The surface this binder covers runs along an exposed strand of a DUF1877 family protein from an unclassified Streptomyces, taking in the neighbouring strands on one side and a helical patch on the other. The binder, a 64-residue minibinder, lays its fourth strand alongside the target's, pairing backbone with backbone, and rests its helix on the adjoining sheet. The structures and binding effects described here are all computed, not measured.

The target sequence: MGEDWQEVNVLLTGEEFPRRGPGALPVLGGDHIASMGSPIDVMLWLGKAEVAEALAFLESTDFQEALRAHQSDMGHLLQVRGEAYLSRLEQLKRFYGLAAQEGQAVVKRVYGHY

The starting binder: MAAVRAREEGDGLVVEIPPSGGEVVWIIPPPREDRPPAFEGVILSDEAAEELARIVRAWLERRR

Modelled complex:
Amino acid sequence: MGEDWQEVNVLLTGEEFPRRGPGALPVLGGDHIASMGSPIDVMLWLGKAEVAEALAFLESTDFQEALRAHQSDMGHLLQVRGEAYLSRLEQLKRFYGLAAQEGQAVVKRVYGHY
Amino acid sequence: MAAVRAREEGDGLVVEIPPSGGEVVWIIPPPREDRPPAFEGVILSDEAAEELARIVRAWLERRR
Repeated sequence: MGEDWQEVNVLLTGEEFPRRGPGALPVLGGDHIASMGSPIDVMLWLGKAEVAEALAFLESTDFQEALRAHQSDMGHLLQVRGEAYLSRLEQLKRFYGLAAQEGQAVVKRVYGHY
Repeated sequence: MAAVRAREEGDGLVVEIPPSGGEVVWIIPPPREDRPPAFEGVILSDEAAEELARIVRAWLERRR
């Protein structure tokens, strides 16, 4: 879900809309292909080097610890949706893991709400 | 290398991506503000990604 991806970004980086750095790569990072009619509907491309960077960041992140670290600022959301956020984080890691395994790039479309 | 192929269907685009291990078809819906939230992606070679980017950009330009 779009709102989940914003919270996933906060869990990964501390920001809803990170633009730079390796933590920005998994969700909203990459080379901009096109805006698909709004600033929150975009197509993006990561070359194989950037895929490896995105995966390395995800592998270096303890997802359970990220959830625990955000209890004070996201506690209610984590109580209600914490398992969904964890599932999204694992899905991201599997996606980039598959691409990295084959030395490949990714193209993605991300659509969300504000 | 194997080519990324695309055709317009309705207001959207259907893209066939030469995969590692099988044909991947990605249906790209048109730009719309009321579309449900999603994160969608495909895994492909760097060369295929570049070609897909060109195809999508050209498609969006034709829609103007």

Each variant is built on the working design, the best so far, and compared with it.

The first variant is Ala3Ser+Arg35Glu, both in binder loops. Ala3 has no steady contact, while Arg35 lies against the target's Tyr111, near the like charge of its Arg109. The binder with these changes is predicted to match the working design, which stays. Ser3 makes no lasting contact, and Glu35 still leans on Tyr111. Removing the charge repulsion brings no evident gain, perhaps because a loop can already move away from it.

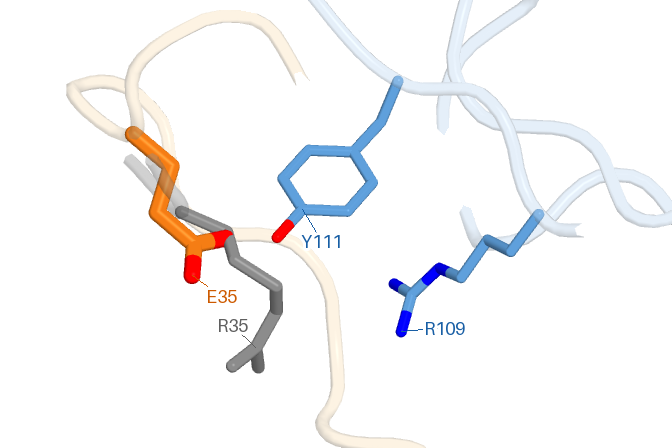
Arg35Glu beside the target's Arg109 and Tyr111, with the old side chain in gray, the new one in orange and target residues in blue. Each close-up shows one of several predicted models, with close polar atoms joined by dashes; some don't hold up in repeat predictions, and the text doesn't count them.

Next comes Glu33Trp+Pro37Asn. The binder's loop residue Glu33 grazes the target's Tyr111, and Pro37, at the start of the fourth strand, sits on the target's Gly112 and His113. With this pair, the binder appears in the model to bind just as tightly, and neither change is kept. Trp33 finds no steady partner, while Asn37 stays on Gly112 and hydrogen bonds to the backbone of His113, apparently an even trade.

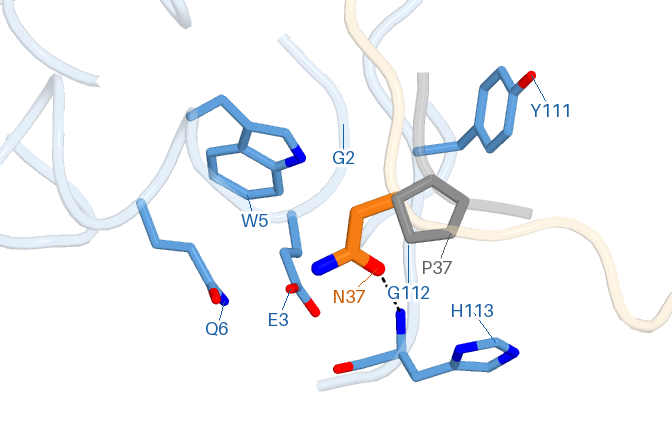
Pro37Asn, with target residues including Tyr111, Gly112 and His113.

Pro19Ala alters the binder's second strand, where the proline has no steady contact with the target. Carrying it, the binder is improved in predicted binding, and this becomes the working design. Ala19 makes no steady contact either, but the binder's Ser20 now hydrogen bonds to the target's Glu102, its Ile27 backbone bonds to Arg109, and its Ile28 meets Met36. A few other contacts go. Proline restricts the backbone, so removing it may let the nearby strands settle better.

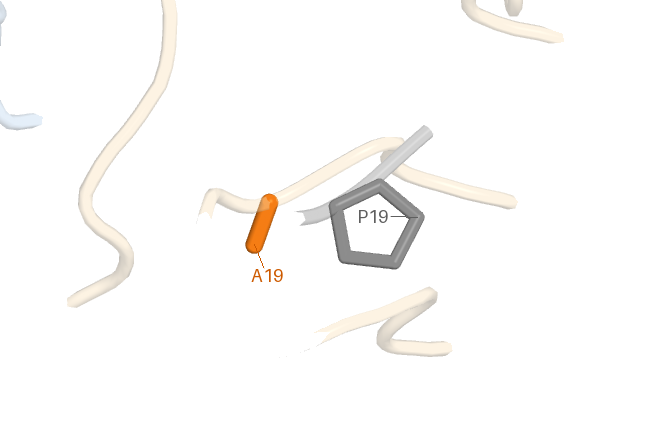
Pro19Ala, with the old binder laid onto the new pose and no target residue close enough to draw.

Pro30Asp replaces a binder loop proline that rests on the target's Tyr111. The computed call is that binding is flat, so the proline stays. Asp30 only brushes the target's Asp41 and Arg109, and the binder's Glu40 loses a salt bridge to Arg109. With an acid and a base both nearby, a new negative charge may have little to gain.

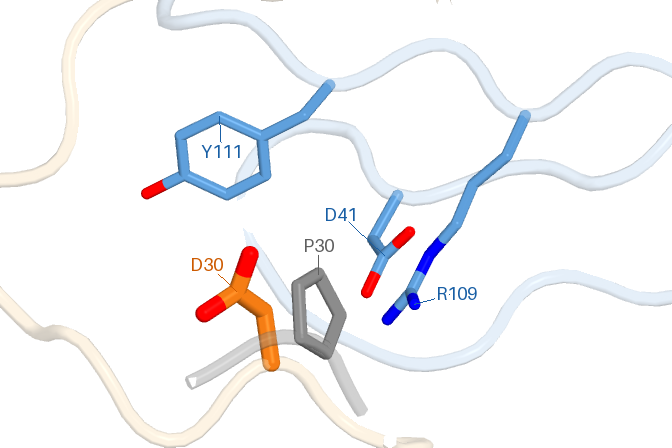
Pro30Asp near the target's Asp41, Arg109 and Tyr111.

Arg35Glu returns in Arg35Glu+Leu52Lys. In the working design, the binder's Arg35 hydrogen bonds to the target's Tyr111, and Leu52, in the helix, sits against the target's Val107. This binder is predicted to underperform by a wide margin and is dropped. The model cannot place it on the target with confidence, so there are no reliable contacts to read. Since Arg35Glu was tolerated earlier, suspicion falls on putting a charged lysine against a hydrophobic valine, though that change is not tested alone.

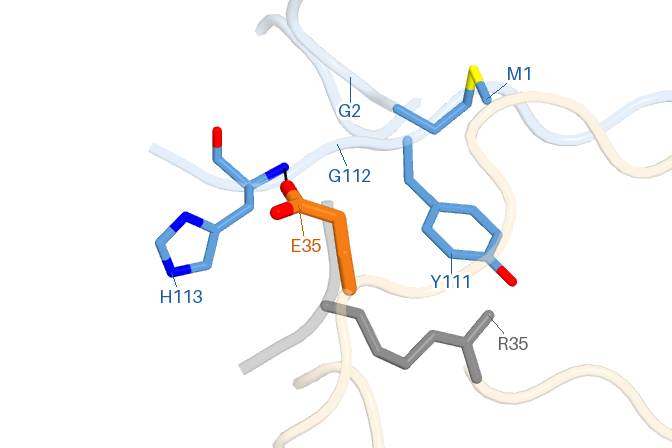
Arg35Glu, with target residues including Tyr111, Gly112 and His113.

Pro30Lys+Phe39Ser changes the proline on the target's Tyr111 along with a phenylalanine in the binder's fourth strand. Phe39 nestles among the target's Met1, Trp5, Val27, Leu92, Lys108 and Val110, and its backbone bonds to that of Gly2. With these changes, the binder is expected to bind less tightly, and the working design stands. Both new residues merely skim the target's Arg109. A small polar serine cannot fill that largely hydrophobic pocket, which is a plausible cause, although the lysine may contribute.

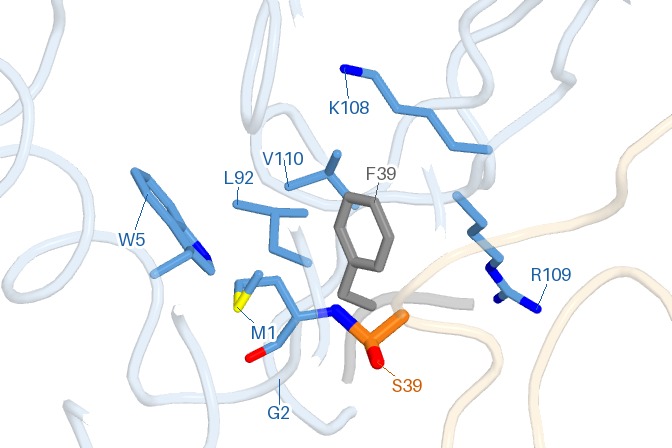
Phe39Ser, with target residues including Trp5, Leu92, Lys108 and Val110.

Phe39His+Ala49Gly alters the same pocket residue and a binder helix alanine that lies on the target's Trp45. Carrying both, the binder is severely impaired in predicted binding, and the pair is discarded. His39 still reaches the target's Trp5, Leu92, Lys108 and Val110, but loses Met1, Gly2 and Val27. Gly49 hardly meets Trp45 or Val107. Histidine is more polar than phenylalanine, and glycine both removes a methyl group and tends to loosen helices, so either or both could be responsible.

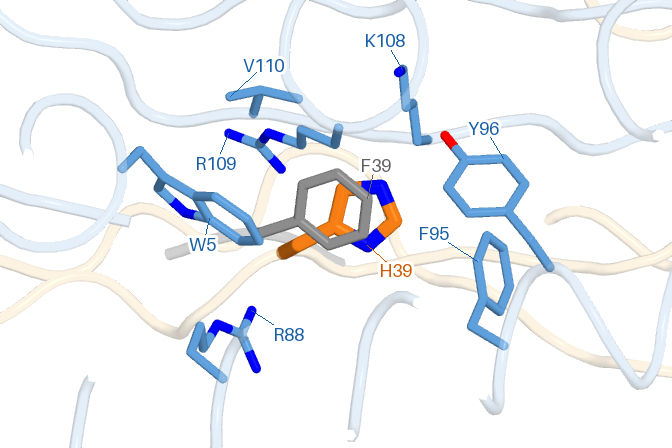
Phe39His, with target residues including Trp5, Phe95, Lys108 and Val110.

Phe39Lys changes the binder's pocket-filling ring on its own. The prediction is that binding is down, so phenylalanine remains. Lys39 holds no steady contact, and the binder's Glu40 turns up beside the target's Arg88, Leu92 and Phe95, suggesting a shifted pose. Like the serine and histidine variants, this one fits the idea that the pocket prefers a large nonpolar side chain.

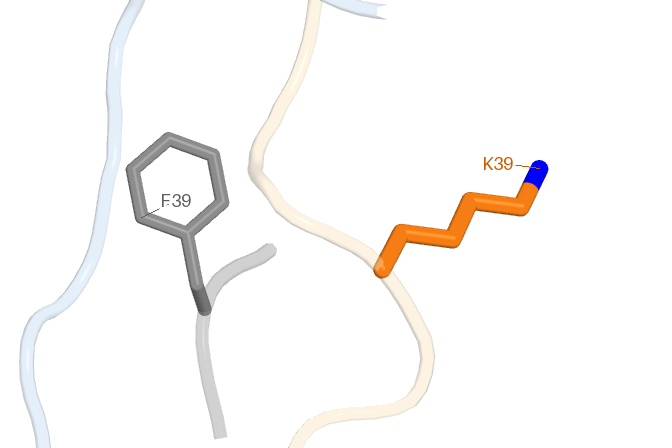
Phe39Lys, with the old binder laid onto the new pose and no target residue near enough to show.

Glu40Leu moves one step along the binder's strand. Glu40 pairs its backbone with the target's Arg109, forms a salt bridge to that arginine, and both hydrogen bonds to and lies against Tyr111. The binder with leucine here underperforms the working design in the model and is set aside. Only the backbone pairing survives at this position. Leucine offers neither a charge nor a side-chain hydrogen bond, which probably explains the loss.

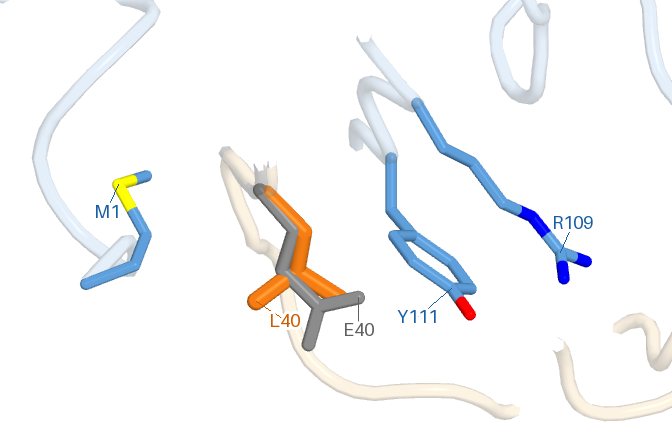
Glu40Leu beside the target's Met1, Arg109 and Tyr111.

Gly41Glu adds a side chain to the binder's fourth strand, where glycine only just reaches the target's Phe95, Val107 and Lys108. With it, the binder is predicted to bind about as tightly, and glycine is retained. Glu41 settles against Phe95 and Lys108, but the binder's Phe39 loses touch with the target's Gly2 and Leu92, so gains and losses may cancel.

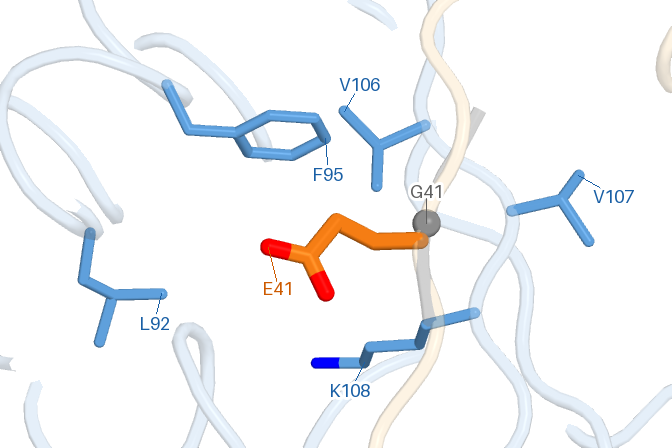
Gly41Glu, with target residues including Phe95, Val107 and Lys108.

Gly41Trp puts a much larger residue in the same lightly touching spot. Carrying it, the binder is essentially unchanged in computed binding, and the working design holds. Trp41 spreads over the target's Met1, Gln91, Phe95 and Lys108, while a few contacts elsewhere slip, including the binder's Phe39 bond to Gly2. There seems to be room here, but little reward for filling it.

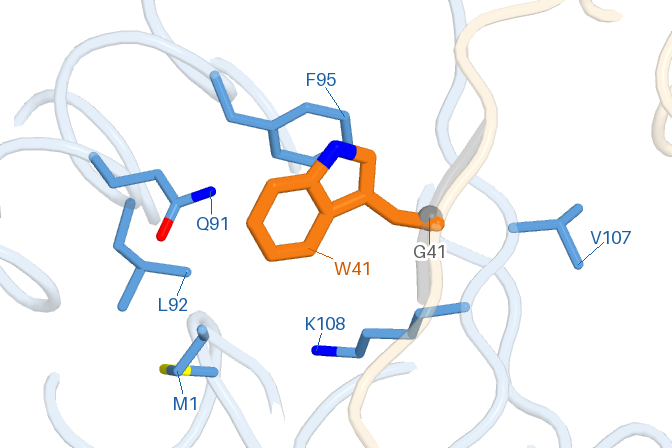
Gly41Trp, with target residues including Met1, Gln91, Phe95 and Lys108.

In Ala38Gly+Ser45Asp, the binder's strand residue Ala38 pairs backbones with the target's Tyr111 and lies against it, while the loop residue Ser45 grazes the target's Gln104 and Ala105. Predicted binding comes out flat, and neither change goes forward. Gly38 keeps the pairing and adds a backbone bond to the target's Trp5, and Asp45 just brushes Gln104. The backbone at position 38 may matter more than its methyl group.

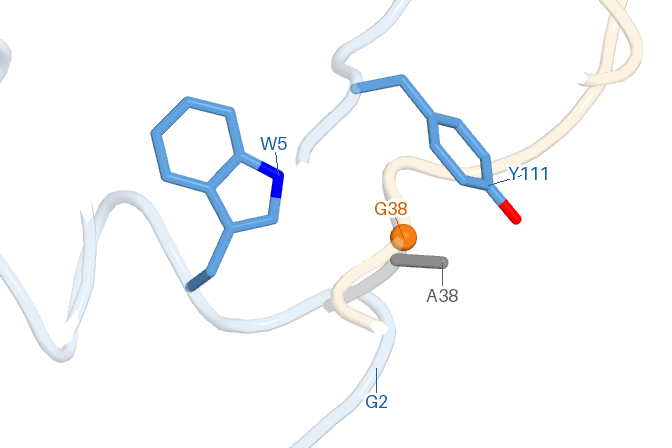
Ala38Gly among the target's Gly2, Trp5 and Tyr111.

Met1Ser+Ile27Thr changes the binder's first residue, which has no steady contact, and a third-strand isoleucine whose backbone bonds to the target's Arg109. This binder is predicted to outbind the working design and takes its place. Ser1 has no lasting partner, and Thr27 keeps the same backbone bond. Elsewhere, the binder's Phe39 regains the target's Phe95, and its Arg57 loses a bond to the backbone of Ile33. These small shifts do not clearly explain the gain, and neither change can be credited alone.

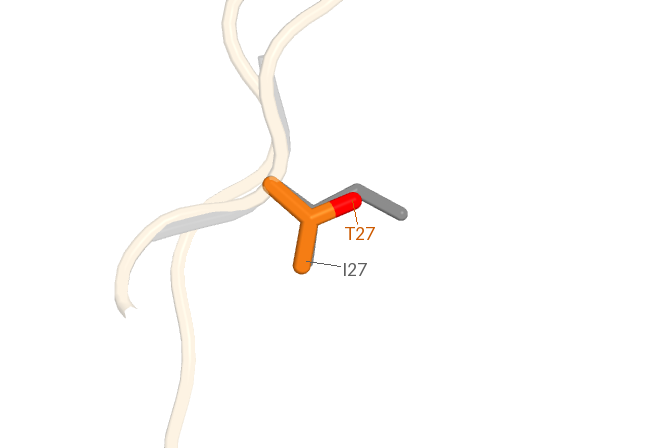
Ile27Thr, with no target residue close enough to be drawn.

Gly41Ala adds just a methyl group to the binder glycine that skims the target's Phe95, Val107 and Lys108. With it, the modelled binder holds on about as tightly, so glycine stays. Ala41 touches Phe95 and Lys108, while the binder's Phe39 gives up Phe95. As with glutamate and tryptophan, new contact here seems to be offset nearby.

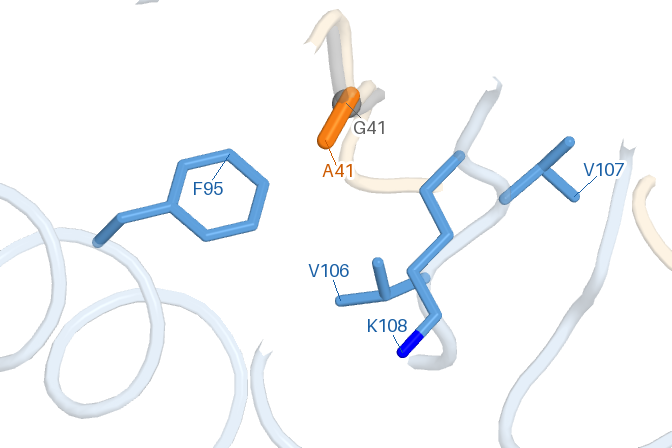
Gly41Ala, with target residues including Phe95, Val107 and Lys108.

Glu40Asn puts a shorter, neutral side chain in place of the binder glutamate that engages the target's Arg109 and Tyr111. Carrying it, the binder is impaired in predicted binding, and the change is rejected. Asn40, like leucine, keeps only the backbone pairing. Polarity alone appears insufficient, and the site probably needs glutamate's charge, its reach or both.

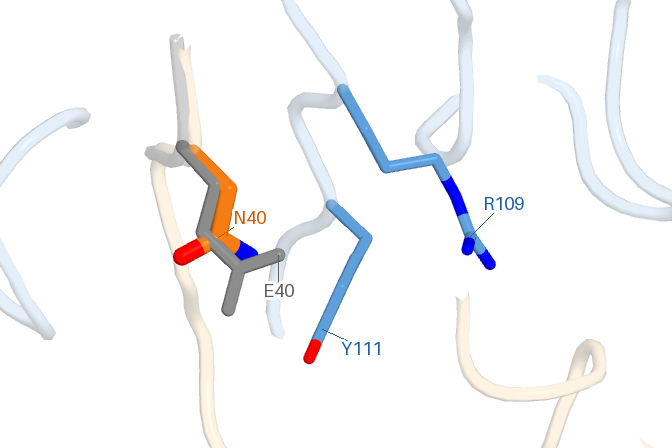
Glu40Asn next to the target's Arg109 and Tyr111.

Trp26Ile changes the binder's third strand, where tryptophan lies across the target's Met43, Val107, Lys108 and Arg109. The computed call is that binding is sharply down, so tryptophan stays. Ile26 makes no steady contact, and the neighbouring Thr27 loses its bond to the target's Arg109. Isoleucine is hydrophobic too, but it likely lacks the broad, flat surface needed to span this patch.

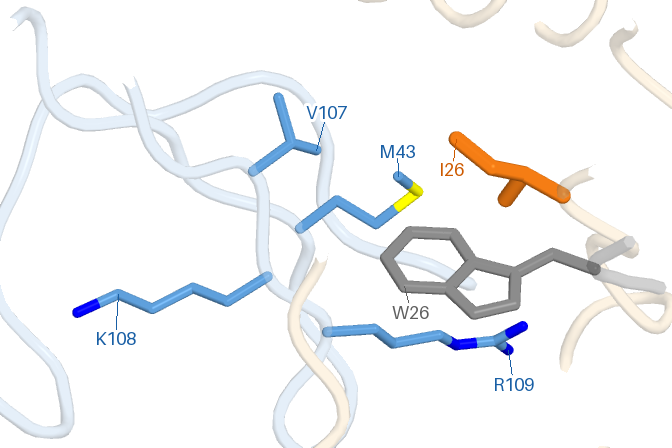
Trp26Ile with the target's Met43, Val107, Lys108 and Arg109.

The best design overall carries Met1Ser+Pro19Ala+Ile27Thr. It is predicted to bind far better than the start, and its interface is modelled with confidence.

Its sequence: SAAVRAREEGDGLVVEIPASGGEVVWTIPPPREDRPPAFEGVILSDEAAEELARIVRAWLERRR

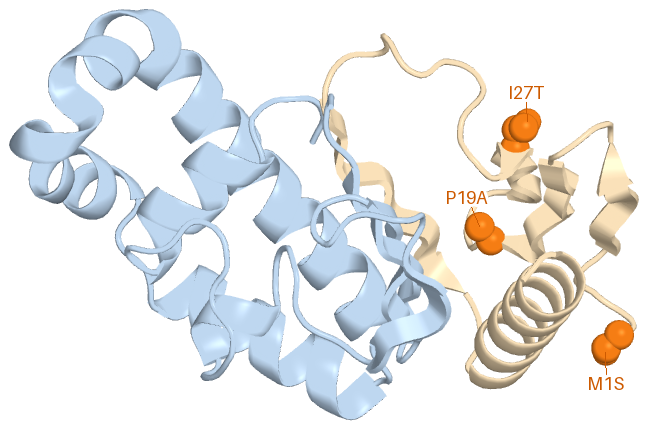
The whole final complex, with the target in pale blue, the binder in pale orange and side chains that differ from the start as orange spheres.

For this target, the predictions favor a binder strand that pairs through positions 38, 40, 42 and 44 with the target's Tyr111, Arg109, Val107 and Ala105. They favor a broad aromatic, tryptophan, at binder position 26 over the target's Met43 and Val107, a large nonpolar ring at 39 in the pocket around Val27, Leu92 and Val110, and glutamate at 40 for Arg109 and Tyr111. Less directly, they support nonpolar helix residues at 49 and 52, facing the target's Trp45 and Val107.

They argue against polar or charged residues at binder position 39, neutral replacements at 40 and a smaller side chain at 26. Glycine at 49 and lysine at 52 are suspect, though each appears only with another change. Extra bulk at 41 brings no predicted benefit. With the anchoring residues intact, the computed gains come from changes whose side chains make no steady target contact: alanine for proline at 19, and serine at 1 together with threonine at 27.